The binder covers a patch of a bacterial mRNA interferase where strands carrying isoleucine, leucine and arginine side chains meet the N-terminus and nearby loops. It is an antibody Fv, numbered sequentially along each chain. All structures and binding effects here are computed, and none has been measured.

Target sequence: MPLEISKFSIFIADLGETLGTEPGKIRPVVVIQTDLLNDAHPSTIVCPLTTNILPKGQPIRVRVSPSRSSGLRQDSEVMVDQIRTIDNRRFLRRIGRLTRGQKERLARAVHLLVCE

Starting design: VH: EVQLQQSGPELVQPGASVKISCKTSGYSYNLREIHWVKQSHGKSLEWIGGININNGETSYKQSFKDKATLTVDKSSSTAYMELNSLTSEDSAVYYCATSDFEYWGQGTLVTVSA VL: DILLTQSPAILSVSPGERVSFSCRASQSVDQYLHWFQQRINGSPRLLIEYASISLSGIPSRFSGSGSGTDFTLTINSVESEDIADYYCQQTKSKPLTFGSGTKLEIK

Predicted complex (target, then binder):
Amino acid sequence: MPLEISKFSIFIADLGETLGTEPGKIRPVVVIQTDLLNDAHPSTIVCPLTTNILPKGQPIRVRVSPSRSSGLRQDSEVMVDQIRTIDNRRFLRRIGRLTRGQKERLARAVHLLVCE
Amino acid sequence: EVQLQQSGPELVQPGASVKISCKTSGYSYNLREIHWVKQSHGKSLEWIGGININNGETSYKQSFKDKATLTVDKSSSTAYMELNSLTSEDSAVYYCATSDFEYWGQGTLVTVSA
Amino acid sequence: DILLTQSPAILSVSPGERVSFSCRASQSVDQYLHWFQQRINGSPRLLIEYASISLSGIPSRFSGSGSGTDFTLTINSVESEDIADYYCQQTKSKPLTFGSGTKLEIK
């Protein structure tokens, strides 16, 4: 069965080579694409996660703690300013999803960055 | 969580065939293929091949193309590996594993005796 | 075929010591390198996937590092339950291949 892609799920994905300030490598990403497109569209909009935690108050970073629900083993931040589309073949495995509070913070961060 | 349950040990004569089963139960978002792995006594693990559980497409290590046949029965959630023309070199433990190798069967011992 | 060379063949350490397992690939596998533990009479158990990502339920004393051709599995403080064989595996290209293994012994 193909991987089921849904909004706010966290996957391990192969982002390819690191280029300049763009994160690459195999790392966690969170899906931010609407479920209206998921599973029908051959590519998916994501934000990568990093364990390089920035000093407090960064409006374009969303903290995601290690937990059973997130599937993460280390404190991480969603890099909203690194939003991108990836081919669905880059998804390797699903590891979890965001909590309700994290979804709300991520939605606000994306709105701030992209819509205001 | 996924469990893979393999059929029991086989004691067979040279030249015979054996068919090993691997029944999957439980749920995983990541389950797409079943892989088969050989481990001879005191030796490392050797990948035999894999089968897509949805469409039945197979891939084989070249040395096993004429030895092993992989099939799947979707209605019973069971994958099969048939080994033909058995020789003593086929005596080993055979494992099935999920596509990400996160879950493994318990192994099936095949002993080919003269 | 991509050859994975594991060294040493046997590691013998005392409880509480730090130990490292080496895996070298004959060509780059990027990060498509995984580590397995196999206890006597047991099935292989996935510890680390994609070089450095630990599976849920794996003790934090296990970690992995490396990329390309050189990879390391580390146990920061060995416990007696860690007595096992350890294998690396690459999934970059078919045929999928495993290393020859390193046996961990506890003195």

Each variant is built on and compared with the incumbent, the best design so far.

## Histidine and valine

What follows from heavy-chain N30H + light-chain Y50V, in CDR-H1 and CDR-L2? The variant is predicted to bind far worse. Heavy-chain Asn30 had touched target Arg93 and hydrogen-bonded to the Arg94 backbone, while light-chain Tyr50 lay against target Ile26 and Leu92. No reliable pose emerges, and either mutation could be responsible.

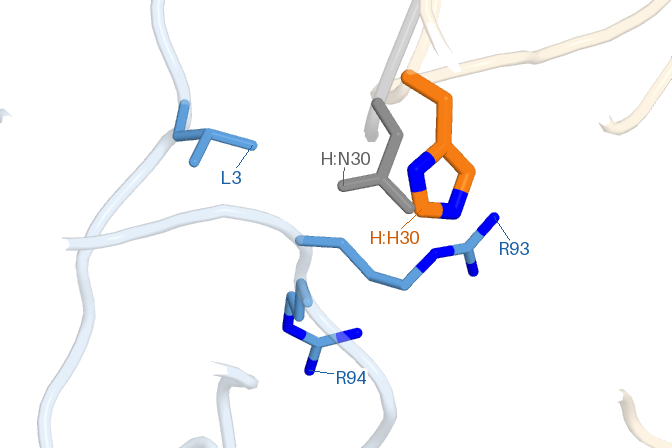
Heavy-chain N30H is laid onto the earlier pose near target Leu3, Arg93 and Arg94, with the old side chain gray, the new orange and the target blue. Only one of the repeated predictions is pictured each time, with dashes for its possible hydrogen bonds; the text counts only contacts that most of the models share.

## Neighboring light-chain positions

How does light-chain E49D + Y50G fare where the framework meets CDR-L2? It scores far below the incumbent. Light-chain Glu49 had formed a salt bridge with target Arg93, and glycine removes the neighboring ring entirely. Losing that hydrophobic cover may matter, but the pose is too uncertain to tell.

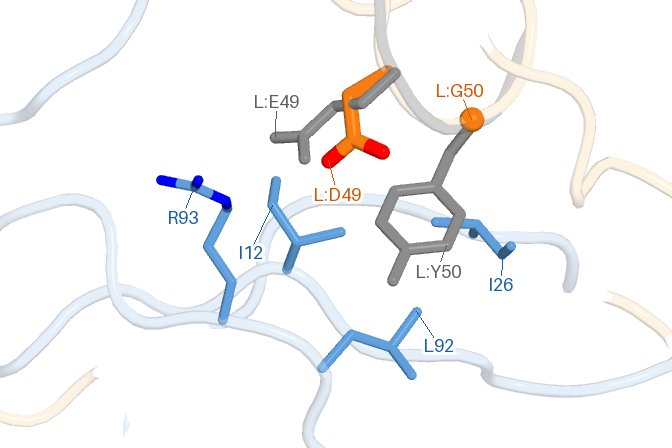
Light-chain E49D + Y50G is laid onto the earlier pose beside target Ile12, Ile26, Leu92 and Arg93.

## A hydroxyl in CDR-H1

Does heavy-chain Y27F, which removes only a hydroxyl, make a difference? It is predicted to impair binding severely. The tyrosine only grazed target Glu4, yet the variant has no dependable pose. So faint a contact does not explain the drop.

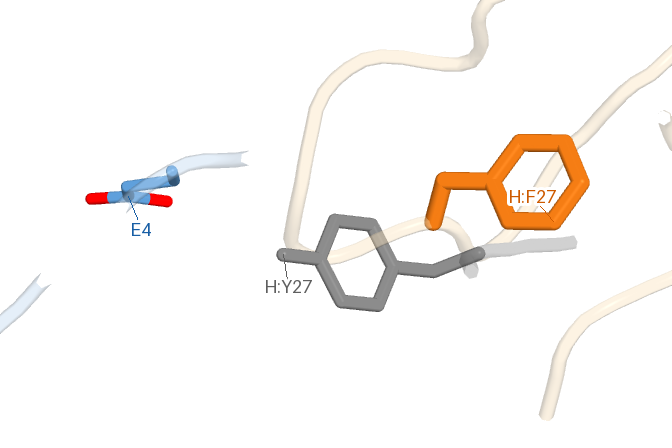
Heavy-chain Y27F is shown with target Glu4.

## From ring to amide

What about heavy-chain Y29Q, also in CDR-H1? Predicted binding is essentially unchanged. The tyrosine rested on target Arg94. Glutamine keeps that contact, reaches Leu3 and Glu4, and hydrogen-bonds to the Glu4 backbone, perhaps offsetting the loss of the ring. The incumbent stays.

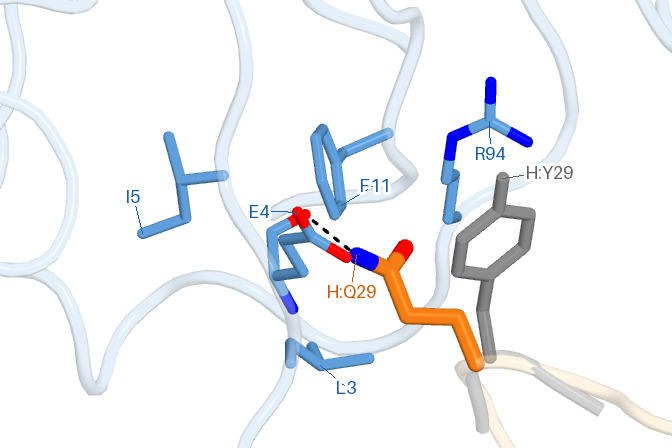
Heavy-chain Y29Q is shown with target Leu3, Glu4 and Arg94.

## The second loop of each chain

How does heavy-chain I53R + light-chain L55N compare? The pair is computed to be highly unfavorable. Heavy-chain Ile53 had no lasting target contact, while light-chain Leu55 hydrogen-bonded through its backbone to target Arg73. Both lose hydrophobic character, but with no trustworthy pose the cause stays open.

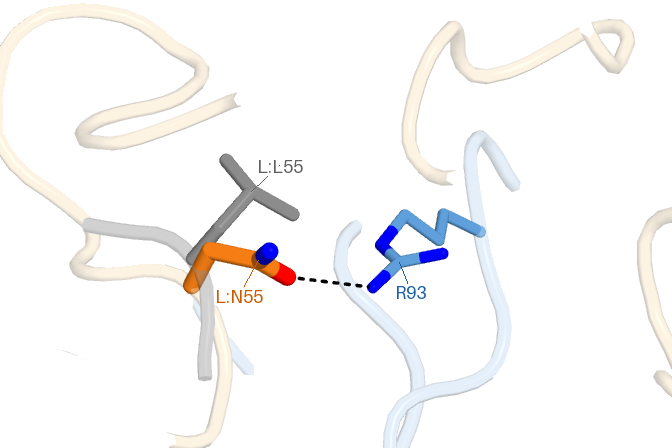
Light-chain L55N is shown with target Arg93.

## A shorter acid

What does light-chain E49D do alone? It is predicted to diminish binding. Aspartate keeps the salt bridge to target Arg93 but no longer packs against that residue. Preserving charge is evidently not enough here, though the contacts do not settle why.

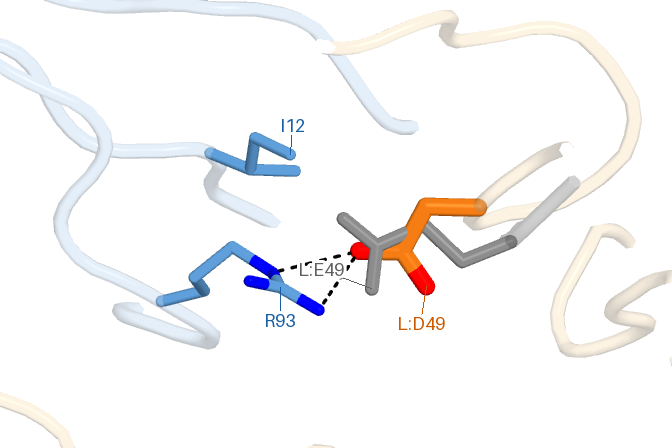
Light-chain E49D is shown with target Ile12 and Arg93.

## Glycine in CDR-L2

Can the loop spare a side chain, as in light-chain S54G? The variant is predicted to bind better and becomes the incumbent. Serine had pressed against target Arg73, which glycine scarcely touches. Hydrogen bonds to Arg73 move from the backbones of light-chain Leu55 and Ile58 to those of Pro59 and Phe62.

Light-chain Ser56 also meets target Gly71, while light-chain Glu49 stops packing on target Arg93. Glycine's small size and flexibility plausibly let the arginine settle differently.

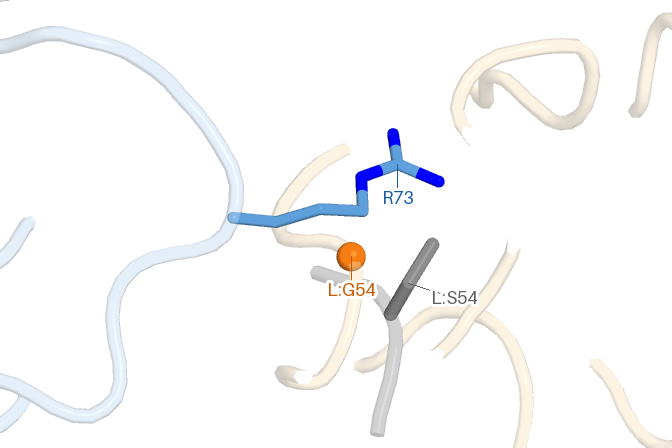
Light-chain S54G is shown with target Arg73.

## Two new charges

What happens with heavy-chain N30D + light-chain Y32R, in CDR-H1 and CDR-L1? The variant scores far below the incumbent. The aspartate keeps the hydrogen bond to the target's Arg94 backbone, but packs on Leu3 instead of Arg93 and Arg94.

The arginine replaces tyrosine's hydrogen bond to target Asp14 with a salt bridge and gives up contact with Ile26 and Leu92. The new charge pair apparently cannot make up for the combined losses.

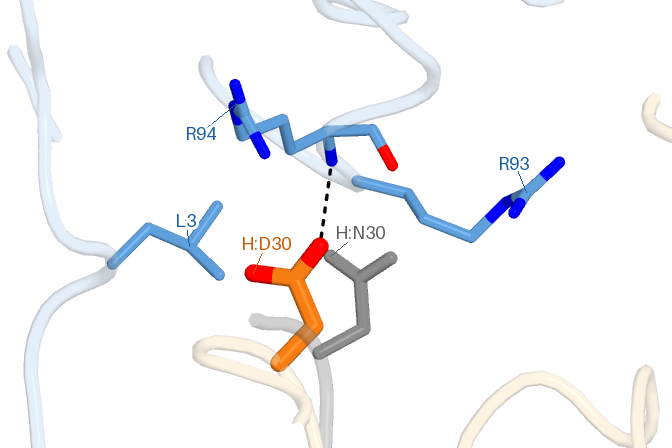
Heavy-chain N30D is shown with target Leu3, Arg93 and Arg94.

## A ring in the framework

How does light-chain E49W perform? It is predicted to bind worse. Glutamate touched target Ile12 and paired with Arg93. Tryptophan lies against Ile12, Arg93 and Ile95 but cannot form the salt bridge, suggesting that bulk is a poor substitute for a polar partner to the arginine.

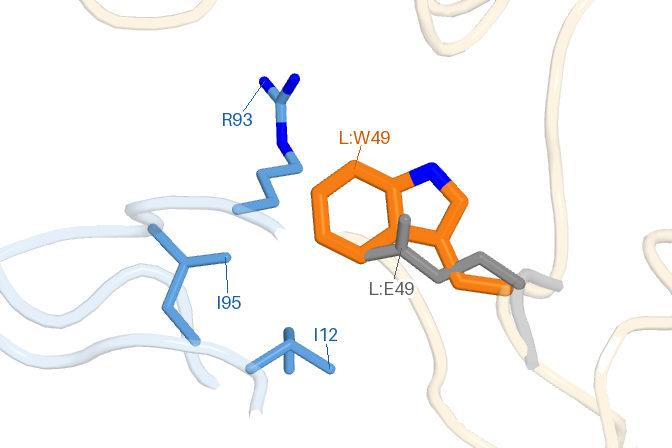
Light-chain E49W is shown with target Ile12, Arg93 and Ile95.

## From amide to acid

Does an arginine-rich strand welcome heavy-chain N30D by itself? The mutation is computed to be unfavorable. Asparagine's packing and its hydrogen bond to the target's Arg94 backbone give way to glancing contacts with Leu3 and Arg93. Aspartate lacks the amide's hydrogen-bond donor, which may matter. The smaller drop suggests that light-chain Y32R added to the earlier loss.

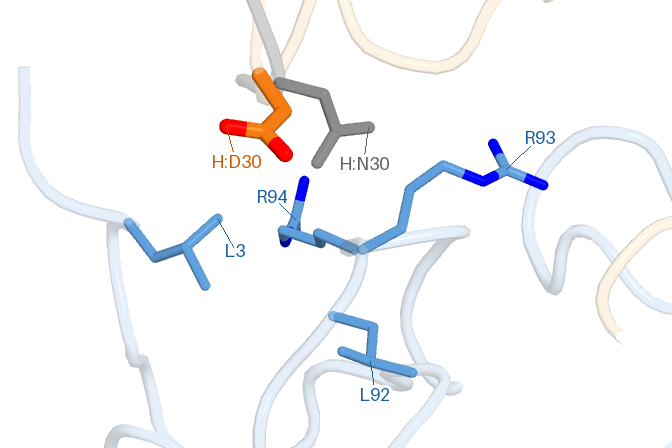
Heavy-chain N30D is shown with target Leu3, Leu92, Arg93 and Arg94.

## Small polar side chains

Where does heavy-chain Y27S + light-chain E49N land? It scores about level with the incumbent, which is retained. Serine loses tyrosine's faint touch on target Glu4. Asparagine leaves target Ile12 and exchanges the Arg93 salt bridge for a hydrogen bond, while light-chain Ser56 gains a backbone hydrogen bond with target Gly71. A neutral partner for Arg93 seems tolerable, at least in this combination.

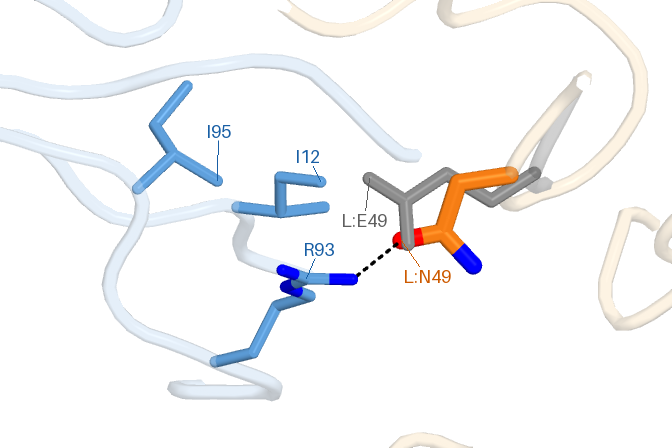
Light-chain E49N is shown with target Ile12, Arg93 and Ile95.

## Branched side chains

What comes of light-chain I53T + L55I in CDR-L2? The pair is predicted to diminish binding sharply. Light-chain Ile53 had covered target Ile12 and Ile26, while Leu55 only brushed target Arg73 and Arg93. Threonine may suit the hydrophobic patch poorly, but the pose is unreliable and neither mutation is tested alone.

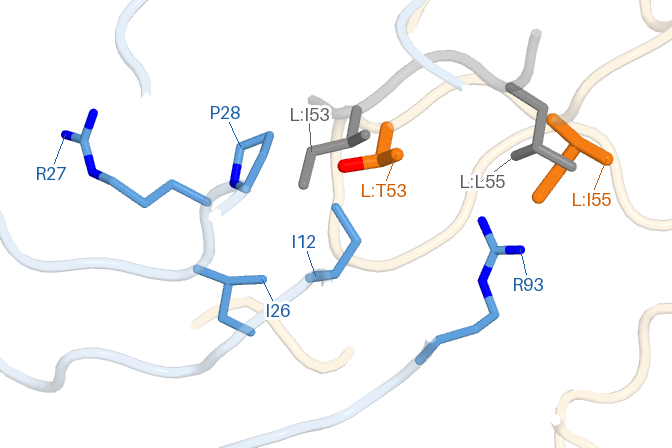
Light-chain I53T + L55I is shown with target Ile12, Ile26 and Arg93.

## Tyrosine in CDR-L1

What is the effect of light-chain Q31Y? Predicted binding is far worse. Like glutamine, tyrosine touches target Lys25 and Ile26, but the hydrogen bond to the Ile26 backbone disappears. Light-chain Tyr32 also loses target Leu92, so the amide probably helps position this loop.

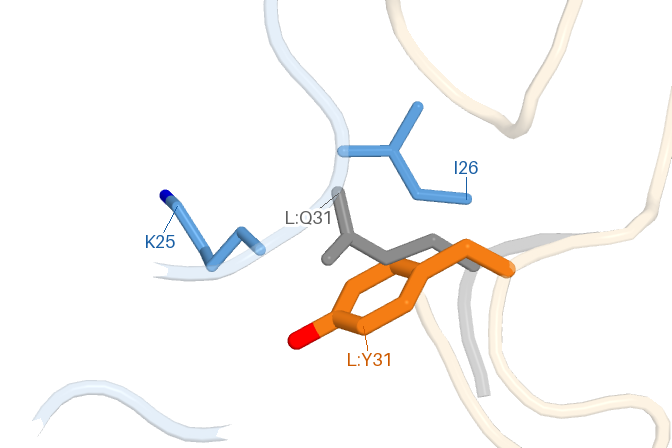
Light-chain Q31Y is shown with target Lys25 and Ile26.

## One base for another

Does heavy-chain R32K in CDR-H1 matter? It scores about the same, leaving the incumbent in place. Arginine touched target Met1 and Leu3, whereas lysine keeps only Met1. The Leu3 contact appears to contribute little.

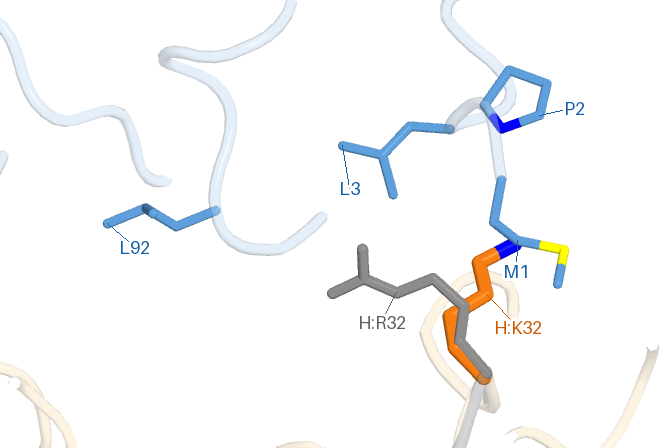
Heavy-chain R32K is shown with target Met1, Pro2 and Leu3.

## Tryptophan in CDR-L2

Is there room for light-chain S56W? The mutation is predicted to boost binding and is carried forward. Serine reached only target Gly71, while tryptophan also spreads across Pro66, Ser67 and Arg68. Its broad ring likely buries loop surface that serine left exposed.

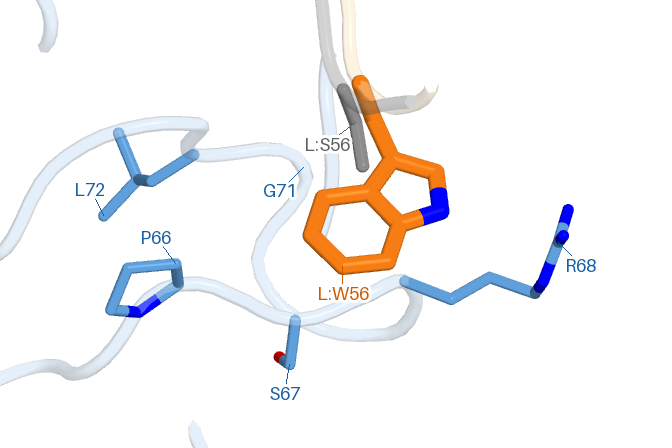
Light-chain S56W is shown with target Pro66, Ser67, Arg68, Gly71 and Leu72.

## Two conservative heavy-chain mutations

How does heavy-chain Y27F + E102D, in CDR-H1 and CDR-H3, turn out? The pair is predicted to improve binding and gives a new incumbent. Phenylalanine makes no persistent target contact, and aspartate preserves the salt bridge to target Arg93.

Light-chain Leu55 now meets target Ile95, and light-chain Trp56 gains a backbone hydrogen bond with target Gly71, although heavy-chain Arg32 loses its bond to the target's Met1 backbone. The interface may have shifted subtly, but neither mutation can be credited alone. Given its earlier result, Y27F seems to depend on context.

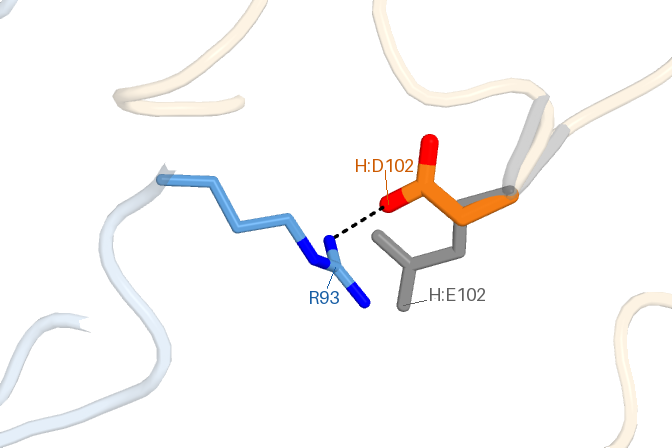
Heavy-chain E102D is shown with target Arg93.

## From leucine to tyrosine

What does light-chain L55Y do in CDR-L2? It is predicted to impair binding. Leucine's contact with target Ile95 gives way to tyrosine's with Arg93. Light-chain Trp56 gains target Leu72 but loses Pro66 and the Gly71 hydrogen bond, suggesting that the new ring displaces its neighbor.

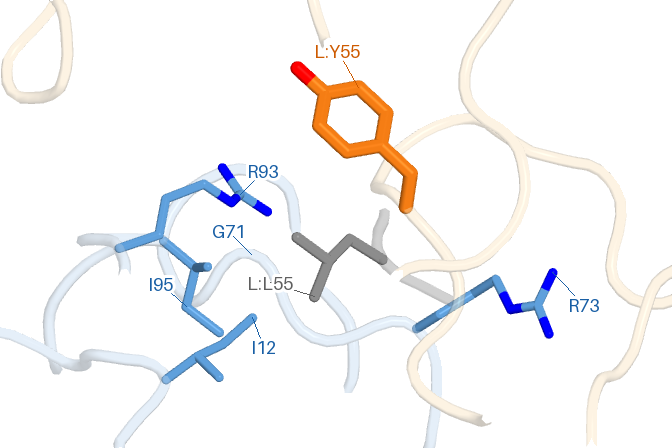
Light-chain L55Y is shown with target Gly71, Arg73, Arg93 and Ile95.

## Asparagine and methionine

How does light-chain Y50N + L55M fare in the same loop? It scores far below the incumbent. The tyrosine had covered target Ile12, Ile26 and Leu92, and the leucine had met Ile95. A small amide probably cannot replace that ring, though no convincing pose remains and methionine's share is unknown.

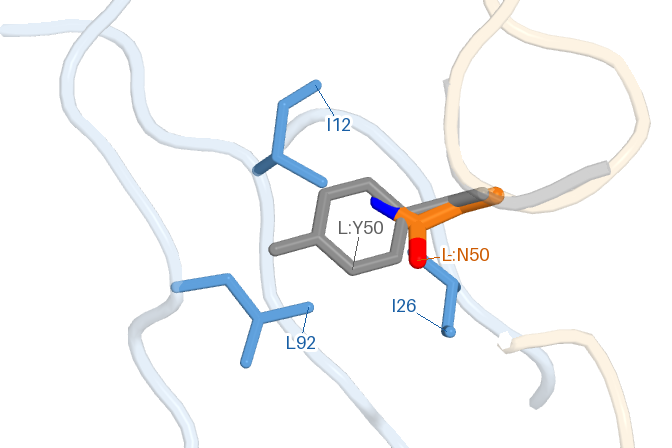
Light-chain Y50N is shown with target Ile12, Ile26 and Leu92.

## What the target asks of a binder

The best design carries heavy-chain Y27F + E102D and light-chain S54G + S56W. It has a confidently modelled interface and is predicted to bind far better than the starting design.

Final design: VH: EVQLQQSGPELVQPGASVKISCKTSGFSYNLREIHWVKQSHGKSLEWIGGININNGETSYKQSFKDKATLTVDKSSSTAYMELNSLTSEDSAVYYCATSDFDYWGQGTLVTVSA VL: DILLTQSPAILSVSPGERVSFSCRASQSVDQYLHWFQQRINGSPRLLIEYASIGLWGIPSRFSGSGSGTDFTLTINSVESEDIADYYCQQTKSKPLTFGSGTKLEIK

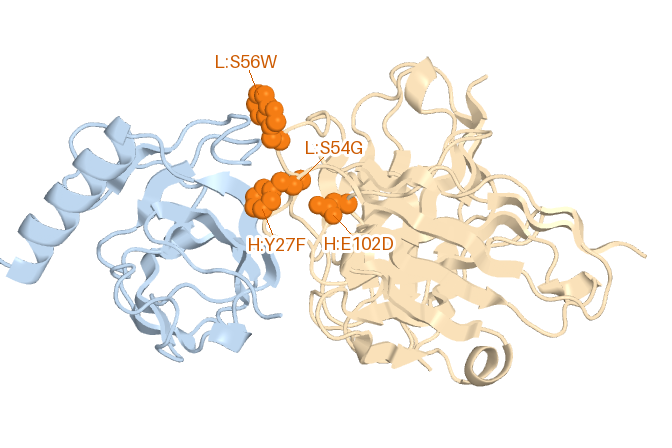
The final complex shows the target in pale blue, the binder in pale orange and the side chains that differ from the start as orange spheres.

The predictions favor hydrophobic cover over target Ile12, Ile26 and Leu92, supplied by light-chain Tyr32, Tyr50 and Ile53, with light-chain Leu55 against target Ile95. Variants replacing these all score lower, though mostly with a second mutation present.

They also favor polar partners for target Arg93, here light-chain Glu49 and heavy-chain Asp102, and amides at heavy-chain 30 and light-chain 31 to hydrogen-bond with the target backbone at Arg94 and Ile26. Along the target's loop, the preference is for glycine at light-chain 54, with binder backbone holding Arg73, and tryptophan at light-chain 56 over Pro66, Ser67, Arg68 and Gly71.

Heavy-chain 29 and 32 tolerate the substitutions tried. The predictions argue against aspartate at heavy-chain 30 or light-chain 49, and against large rings at light-chain 31, 49 or 55.